# Side-chain swaps in a minibinder against a bacterial DUF6922 domain-containing protein

The binder covers a mostly helical surface of a bacterial DUF6922 domain-containing protein, where aromatic side chains lie among charged ones. The binder itself is an 86-residue miniprotein. Every structure and every effect on binding described here comes from computational prediction, not measurement.

Target sequence: MDTTNKHDIEKIKPLFWEYDWESVQKKMTSYFVIARVLEFGTPEQFATLVAVIGETPVQDFLATRSADRLLSRRSLNYWRLYYEITTTTSESGL

Starting binder sequence: SEEARRERKKRLLEAQNDRMDSIMEKLGEFSPENLTDDQVELAKSIREQLRQMMPEAKEAGISEEDYRTMKRQYDTLDSILKKKEQ

Computed backbone of the complex, before any changes:
């Protein structure tokens, strides 16, 4: 049995310095975790997250207005450019 | 086109520079005399990211001011981390 998934994901643990790591692990696909990794994560930490949850949840997050609220403007700009996401208004915006 | 790809790479590096400024502002809230293990590991990770970005930024033609900012950020983290080992 491969336990690589748990070992790999511990690489993002330092991004959650204020929180109980076990609680964070229970919500690994949540917008909270995604936003934290996108805001402060290195490319390696980002790759670790994506290896665990896939890119689709991340891209979905970035396309919503939740990303406007949870990420700094600079981080949001970078990641929307990275994924070539144009802002849509289908959920809650203009 | 090759010109479009070069321009996109430069825009990405500029955006990442701006993002790094945001990260450094948050790191500035850390107490350098009393860093936790998690804070140390984060600082090491960001220092390494800056180290890797600097030659890429120079090749991409990032402004001299932006390059100096990256170097200053790197030097700040490097100094903090080396003092922690005393």
């Amino acid at each position: 049995m491969d336990t690589t998934n748990k070992h790999d994901i511990e690489k993002i643990k330092p991004l959650f310095w204020e929180y109980d790591w076990e609680s964070v692990q229970k919500k690994m696909t949540s917008y909270f975790v995604i936003a934290r990794v996108l805001e402060f994560g290195t490319p390696e930490q980002f790759a670790t997250l994506v290896a665990v949850i896939g890119e689709t949840p991340v891209q979905d997050f970035l396309a919503t207005r939740s990303a406007d609220r949870l990420l700094s403007r600079r981080s949001l700009n970078y990641w929307r450019l990275y994924y070539e996401i144009t802002t849509t208004t289908s959920e809650s915006g203009l | 086109s090759e010109e479009a790809r070069r321009e996109r790479k430069k825009r990405l590096l500029e955006a990442q520079n701006d993002r790094m400024d945001s990260i450094m502002e948050k790191l500035g809230e850390f107490s350098p005399e009393n860093l936790t293990d998690d804070q140390v590991e984060l600082a090491k990770s960001i220092r390494e990211q800056l180290r890797q970005m600097m030659p890429e930024a120079k090749e991409a033609g990032i402004s001299e001011e932006d390059y100096r900012t990256m170097k200053r950020q790197y030097d700040t983290l490097d100094s903090i981390l080396k003092k922690k080992e005393q």

The binder's first helix runs along the target's Arg74, Tyr78, Leu81 and Tyr82 and continues to Phe40 and Trp17. A loop and the second helix also meet target Trp17, and that helix covers the target's Lys13, Pro14, Thr42 and Pro43. Each variant applies its swaps to the best design so far.

## R8E, D18N and D38L

The binder with these swaps is predicted to underperform the starting design by a wide margin. Originally, binder Arg8 and Asp38 form salt bridges with target Glu84 and Lys13, while binder Asp18 rests against target Arg74. The variant cannot be placed reliably. Lost charge complementarity is a plausible cause, though no swap is isolated.

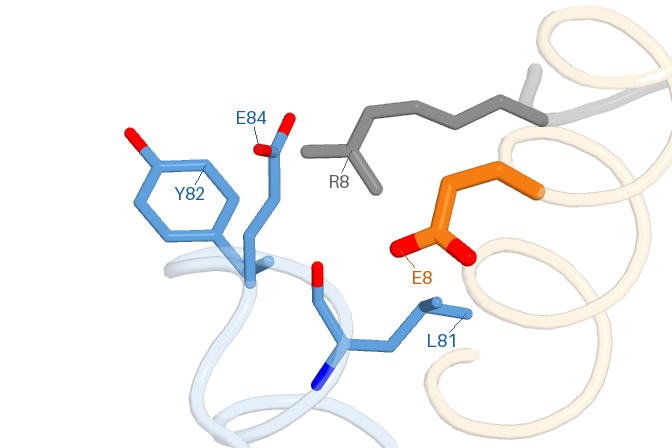
R8E on the earlier pose near target Leu81, Tyr82 and Glu84, with the old side chain gray, the new one orange and target residues blue. Throughout, dashed lines are the polar contacts of just the one model drawn; only those that persist from model to model count as bonds in the text.

## E25Q, D38W and L42Q

Given these swaps, the variant is expected to fall short of the starting design in binding. Binder Gln25 loses the salt bridge to target Arg74. Binder Trp38 trades the bridge to target Lys13 for contact with Leu15, Arg36 and Phe40, and binder residue 42 shifts from target Trp17 to Phe40. The added packing apparently does not repay the losses.

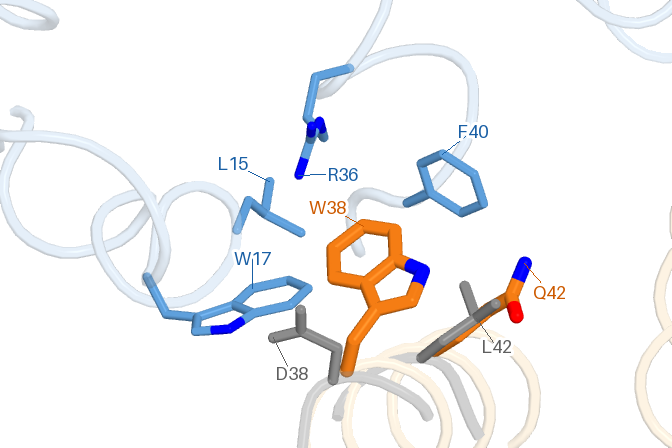
D38W and L42Q near target Leu15, Trp17, Arg36 and Phe40, with the old binder laid onto the new pose.

## R8H, R19E and S22N

This variant's predicted affinity is far lower than the starting design's. Binder Arg8 and Arg19 originally hydrogen-bond to the target backbone, the latter at Leu38 and Gly41, and binder Ser22 bonds to target Glu39 and Ser72. No dependable pose emerges. Glutamate cannot donate arginine's hydrogen bonds, which may contribute.

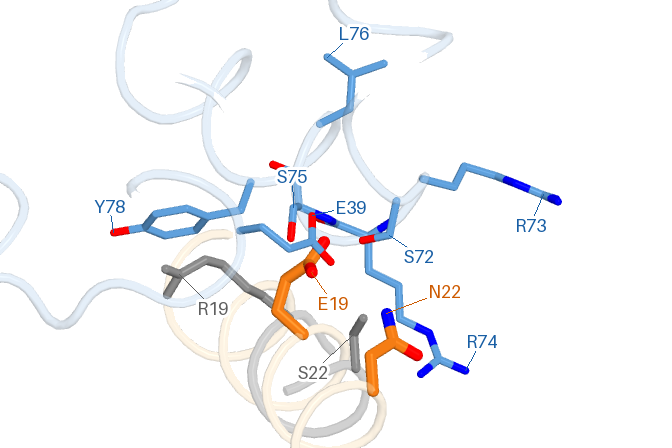
R19E and S22N on the earlier pose, near target Glu39, Ser72, Arg74, Ser75 and Tyr78.

## R8Y, Q16M and M54L

The computed effect of these swaps on binding is strongly detrimental. They remove the charge that binder Arg8 offers target Glu84, replace binder Gln16 against target Tyr78, and alter binder Met54, which has no lasting target contact. The variant's placement is uncertain, and the causes cannot be separated.

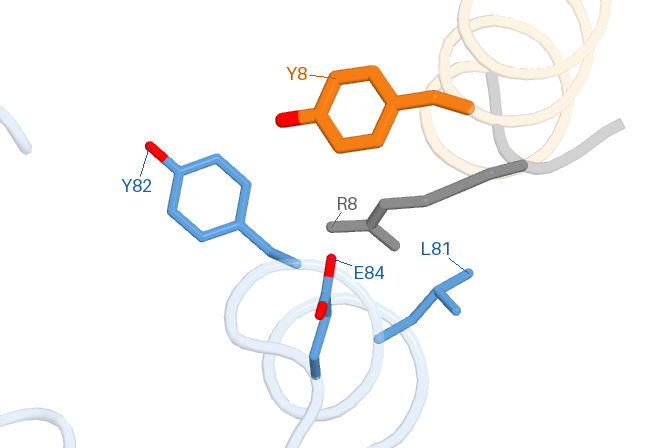
R8Y on the earlier pose, near target Leu81, Tyr82 and Glu84.

## A43V

The A43V variant is predicted to bind more strongly than the starting design, and becomes the best design so far. Neither alanine nor valine at this second-helix position holds a target contact, so contacts do not explain the gain.

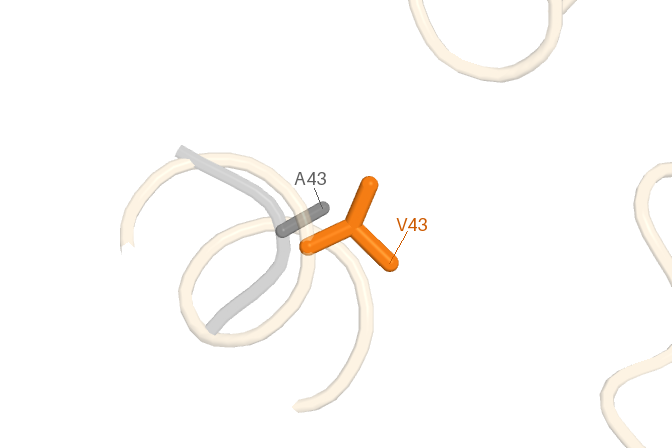
A43V, with no target residue close enough to draw.

## S22D

Think of S22D as a predicted downgrade to binding. Binder Asp22 keeps serine's hydrogen bond to target Ser72, loses the one to Glu39 and forms a salt bridge with Arg74. Meanwhile, binder Glu25 loses its own bridge to that arginine, and a hydrogen bond from binder Arg19 moves from the backbone of target Gly41 to that of Glu39. The new acid seems to compete for a partner that is already engaged.

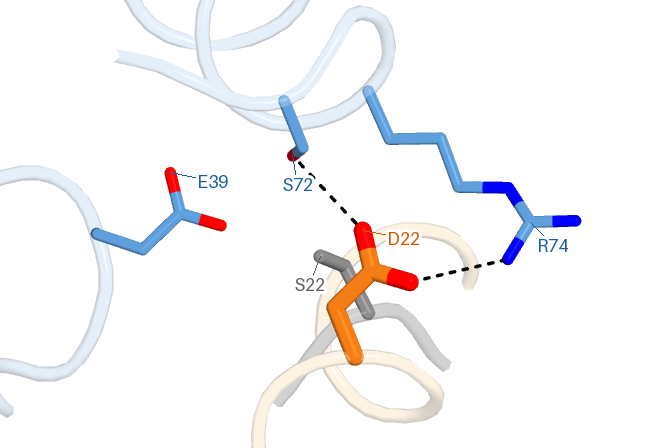
S22D with target Glu39, Ser72 and Arg74.

## E41Q

The binder with E41Q is predicted to match the best design so far, and the swap is not kept. Glutamate and glutamine both lie against target Pro14, suggesting that this second-helix contact does not need a charge.

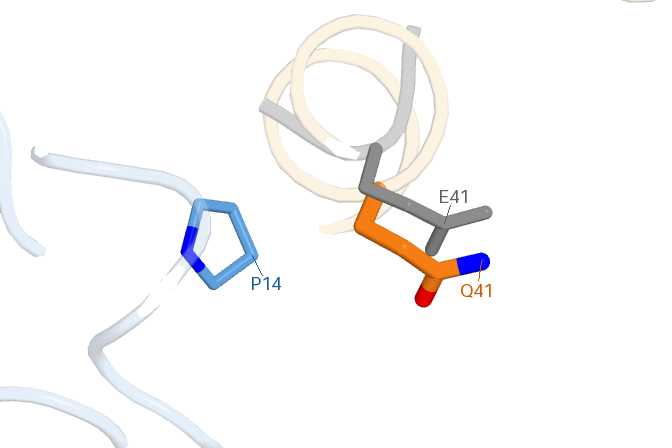
E41Q with target Pro14.

## F30M

Given F30M, binding is expected to fall short of the best design so far. This binder loop residue touches target Trp17 before and after the swap. A flat, rigid ring probably suits the indole better than a flexible methionine does.

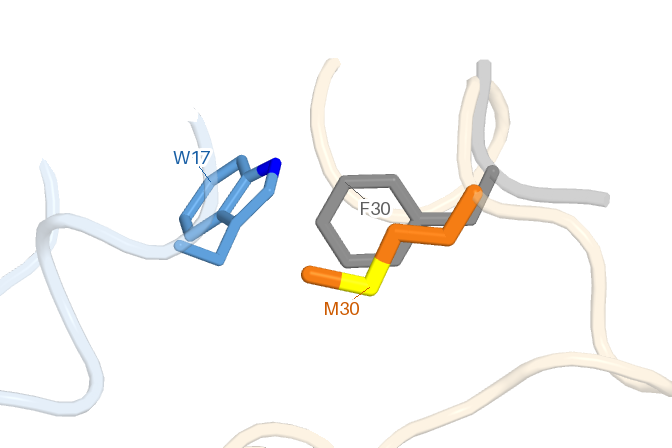
F30M with target Trp17.

## L12P, D38L and S45L

This variant's modelled affinity is much lower than that of the best design so far. Beforehand, binder Leu12 sits among target Tyr78, Leu81 and Tyr82, binder Asp38 pairs with target Lys13, and binder Ser45 grazes target Thr42 and Gln45. Afterwards, no binding geometry is well defined. Proline may distort the first helix, compounding the loss of the salt bridge.

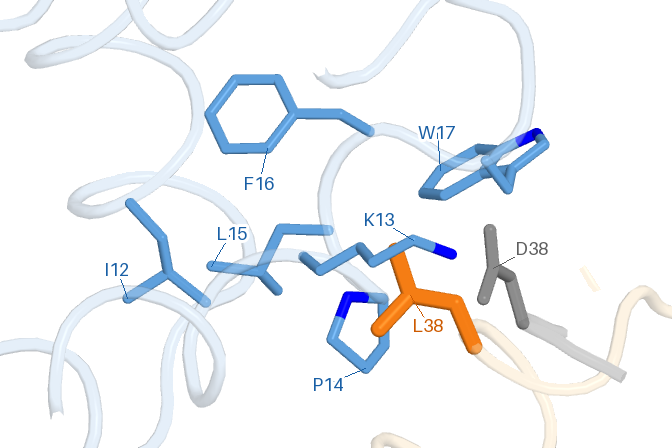
D38L on the earlier pose, beside target Ile12 through Trp17.

## A15S

The predicted effect of A15S on binding is strongly detrimental. Binder Ala15 presses its methyl group against target Tyr78, whereas the serine variant has no reliable placement. A hydroxyl is probably costly to bury in this close, nonpolar contact.

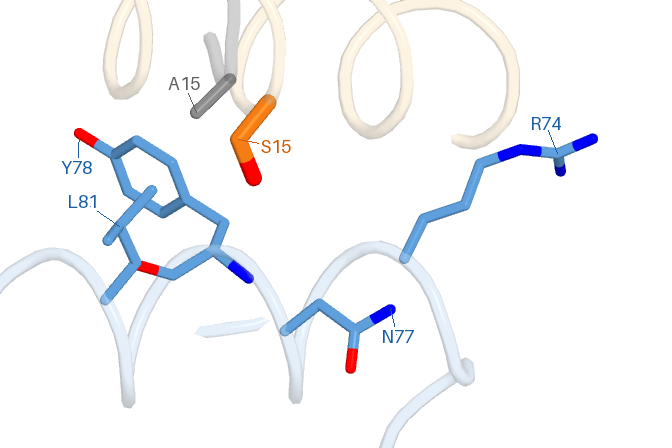
A15S with target Arg74, Asn77, Tyr78 and Leu81.

## Q52R

The Q52R variant is computed to bind more strongly than the best design so far, and the swap is carried forward with A43V. Binder Gln52 only brushes target Glu44, while the longer, positive arginine forms a salt bridge with it. This pairing from the second helix plausibly contributes to the gain.

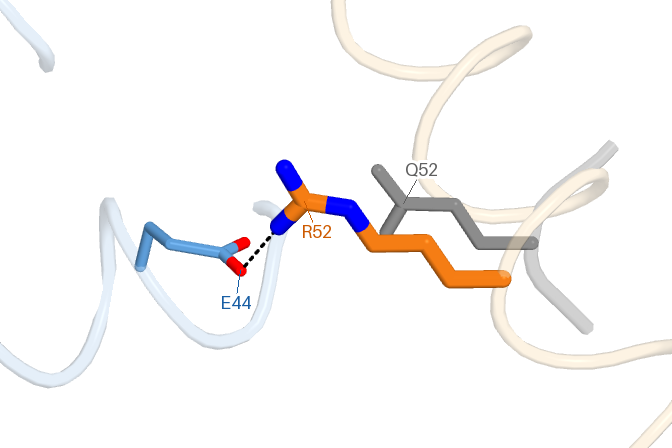
Q52R with target Glu44.

## R19F, S22Q and I23H

These swaps amount to a large predicted downgrade to binding. Phenylalanine cannot reproduce binder Arg19's hydrogen bonds to the target backbone. The other swaps lengthen binder Ser22, which bonds to target Ser72, and put a polar ring where binder Ile23 meets target Phe40. With no trustworthy pose, any of them could be responsible.

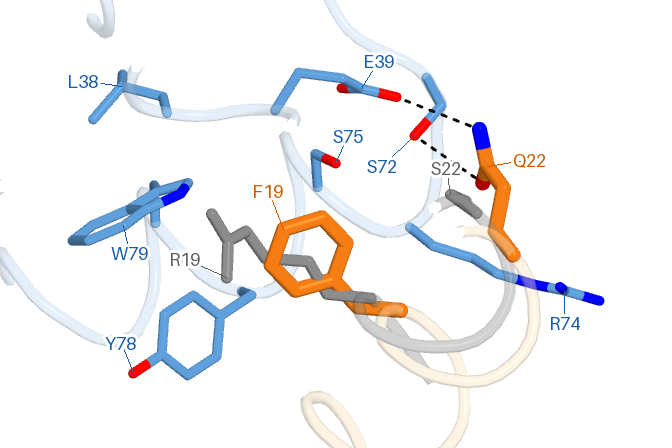
R19F and S22Q with target Leu38, Glu39, Ser72, Arg74, Ser75, Tyr78 and Trp79.

## L12F, R19T and I46W

The binder with these swaps is predicted to greatly underperform the best design so far. Its position on the target is unresolved. Threonine is probably too short to reach the target backbone as binder Arg19 does. Larger rings may also crowd the sites where binder Leu12 meets target Tyr78 and binder Ile46 skims target Phe40 and Thr42.

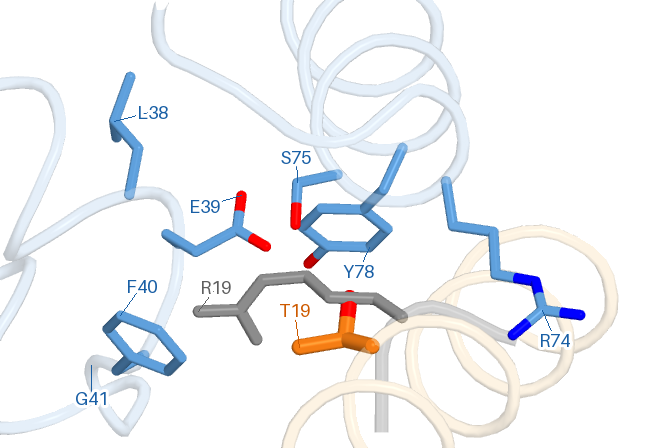
R19T on the earlier pose, near target Leu38 through Gly41, Ser75 and Tyr78.

## D18R

Given D18R, the variant is expected to fall far short of the best design so far in binding. Binder Asp18 lies against target Arg74, and the variant finds no convincing pose. Repulsion between the arginines is a likely cause, although bulk may also matter.

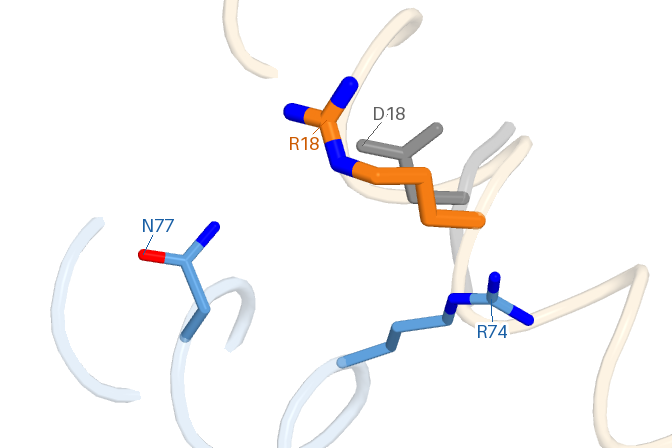
D18R on the earlier pose, near target Arg74 and Asn77.

## E7A

The E7A variant's predicted affinity is about the same as that of the best design so far, and the swap is not kept. Neither side chain at this first-helix position engages the target steadily. Elsewhere, binder Gln49 loses contact with target Thr42 and binder Arg52 loses its bridge to target Glu44, which cautions against treating that bridge as essential.

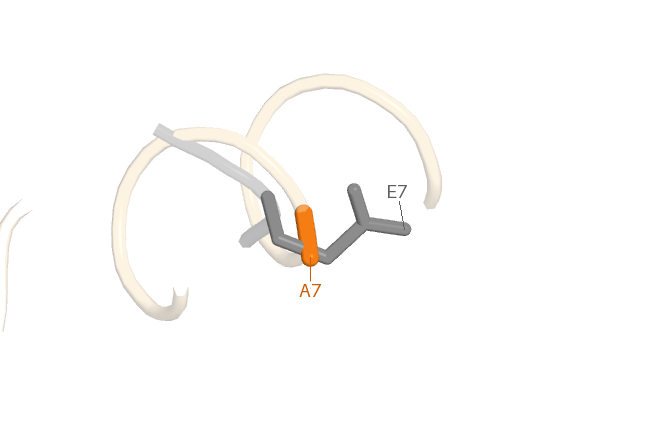
E7A, with no target residue close enough to draw.

## D21K, P32A and Q49H

The computed effect of these swaps on binding is favorable, and all are carried forward. Binder Lys21 lies against target Arg74, which aspartate hardly reached. Binder His49 keeps the contact with target Pro43 but not Thr42, and binder loop residue 32 still has no steady target contact. Binder Arg19 gains contact with target Trp79, while binder Arg8 loses a hydrogen bond to the backbone of target Leu81. No single swap can be credited.

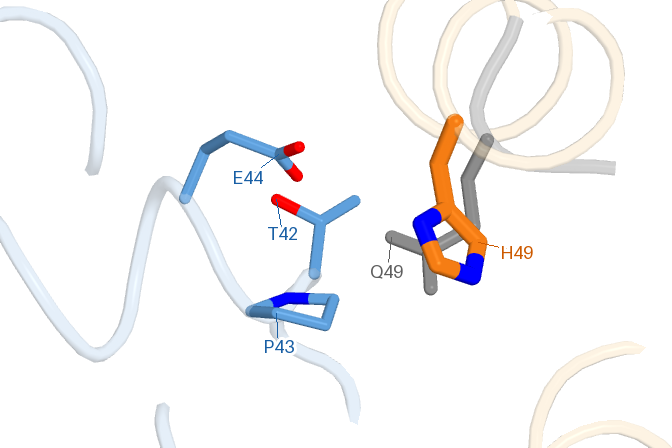
Q49H with target Thr42, Pro43 and Glu44.

## S1M, R11M and A15M

This variant is predicted to bind much less strongly than the best design so far. Binder Met1 stays off the interface, and binder Met11 retains the contact with target Leu81. Binder Met15 reaches beyond target Tyr78 to Asn77 and Leu81. Binder Arg8 and Leu12 both leave target Ile85, although Arg8 regains hydrogen bonds to the target backbone. Bulk at binder position 15 may shift the helix, but that swap is not isolated.

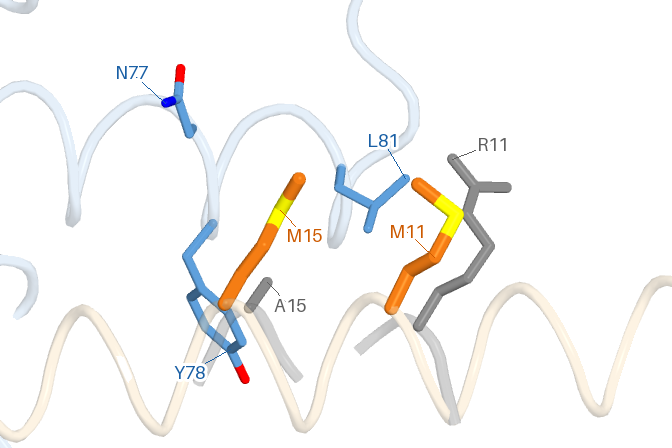
A15M and R11M with target Asn77, Tyr78 and Leu81.

## I23W

Think of I23W as a large predicted downgrade to binding. Binder Trp23 keeps the contact with target Phe40 and adds a hydrogen bond to its backbone. However, binder Asp38 loses its bridge to target Lys13, and binder Arg8 and Leu12 leave target Ile85 as Arg8 regains backbone hydrogen bonds. The large ring appears to disturb the fit at both ends of the interface.

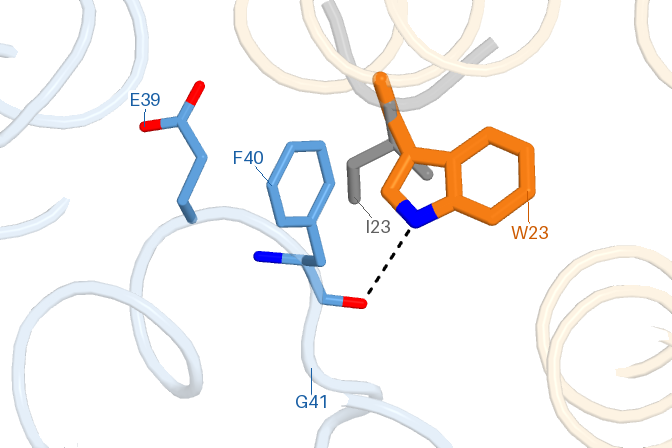
I23W with target Glu39, Phe40 and Gly41.

## D18N, F30Y and Q39N

The binder with these swaps is predicted to underperform the best design so far by a wide margin. It adopts a different pose. Binder Asp18 previously touched target Arg74, and binder Phe30 and Gln39 touched target Trp17, but none of their replacements holds a target contact. Even conservative swaps can apparently displace the binder when combined.

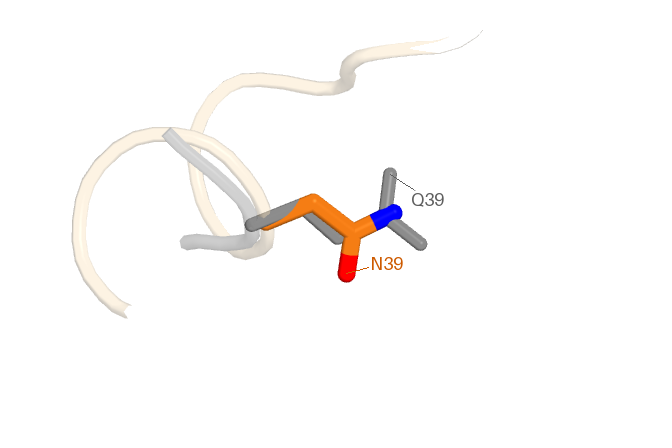
Q39N, with the old binder laid onto the new pose and no target residue close enough to draw.

## The final design and what the target wants

The best design overall carries D21K, P32A, A43V, Q49H and Q52R. It is predicted to bind far better than the starting design, with a confidently modelled interface.

Final binder sequence: SEEARRERKKRLLEAQNDRMKSIMEKLGEFSAENLTDDQVELVKSIREHLRRMMPEAKEAGISEEDYRTMKRQYDTLDSILKKKEQ

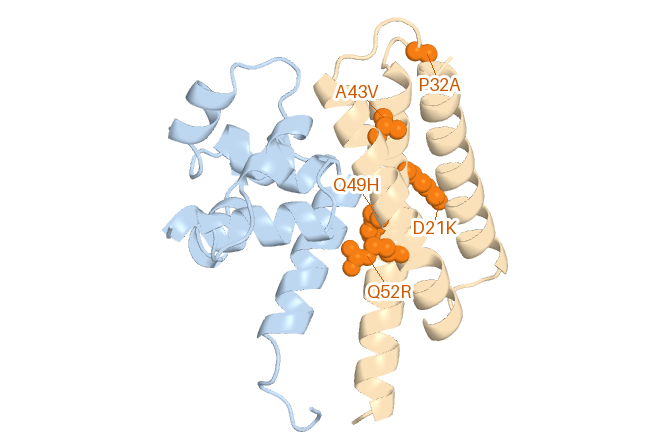
The whole final complex, with the target pale blue, the binder pale orange and side chains that differ from the start as orange spheres.

The predictions favor a first helix that fits closely against target Tyr78, with a small, nonpolar alanine at binder position 15. Binder Leu12 fills the neighboring hydrophobic patch, Arg8 meets target Ile85, and binder Arg19 reaches the backbone of target Leu38 and Gly41. These three look worth keeping, although they are changed only alongside other swaps. Around target Arg74, the favored binder retains Asp18, Glu25 and a neutral Ser22, and accommodates Lys21.

Farther along, the predictions favor a moderately sized hydrophobic residue at binder position 23 against target Phe40, and phenylalanine at binder position 30 against target Trp17. On the second helix, they favor binder Asp38 facing target Lys13, binder Leu42 against target Trp17 and binder Arg52 facing target Glu44, with binder Val43 helping without direct contact. They disfavor a hydroxyl, and possibly bulk, at binder position 15, arginine at 18, an extra acid at 22 and tryptophan at 23, even where the new side chain adds a contact of its own.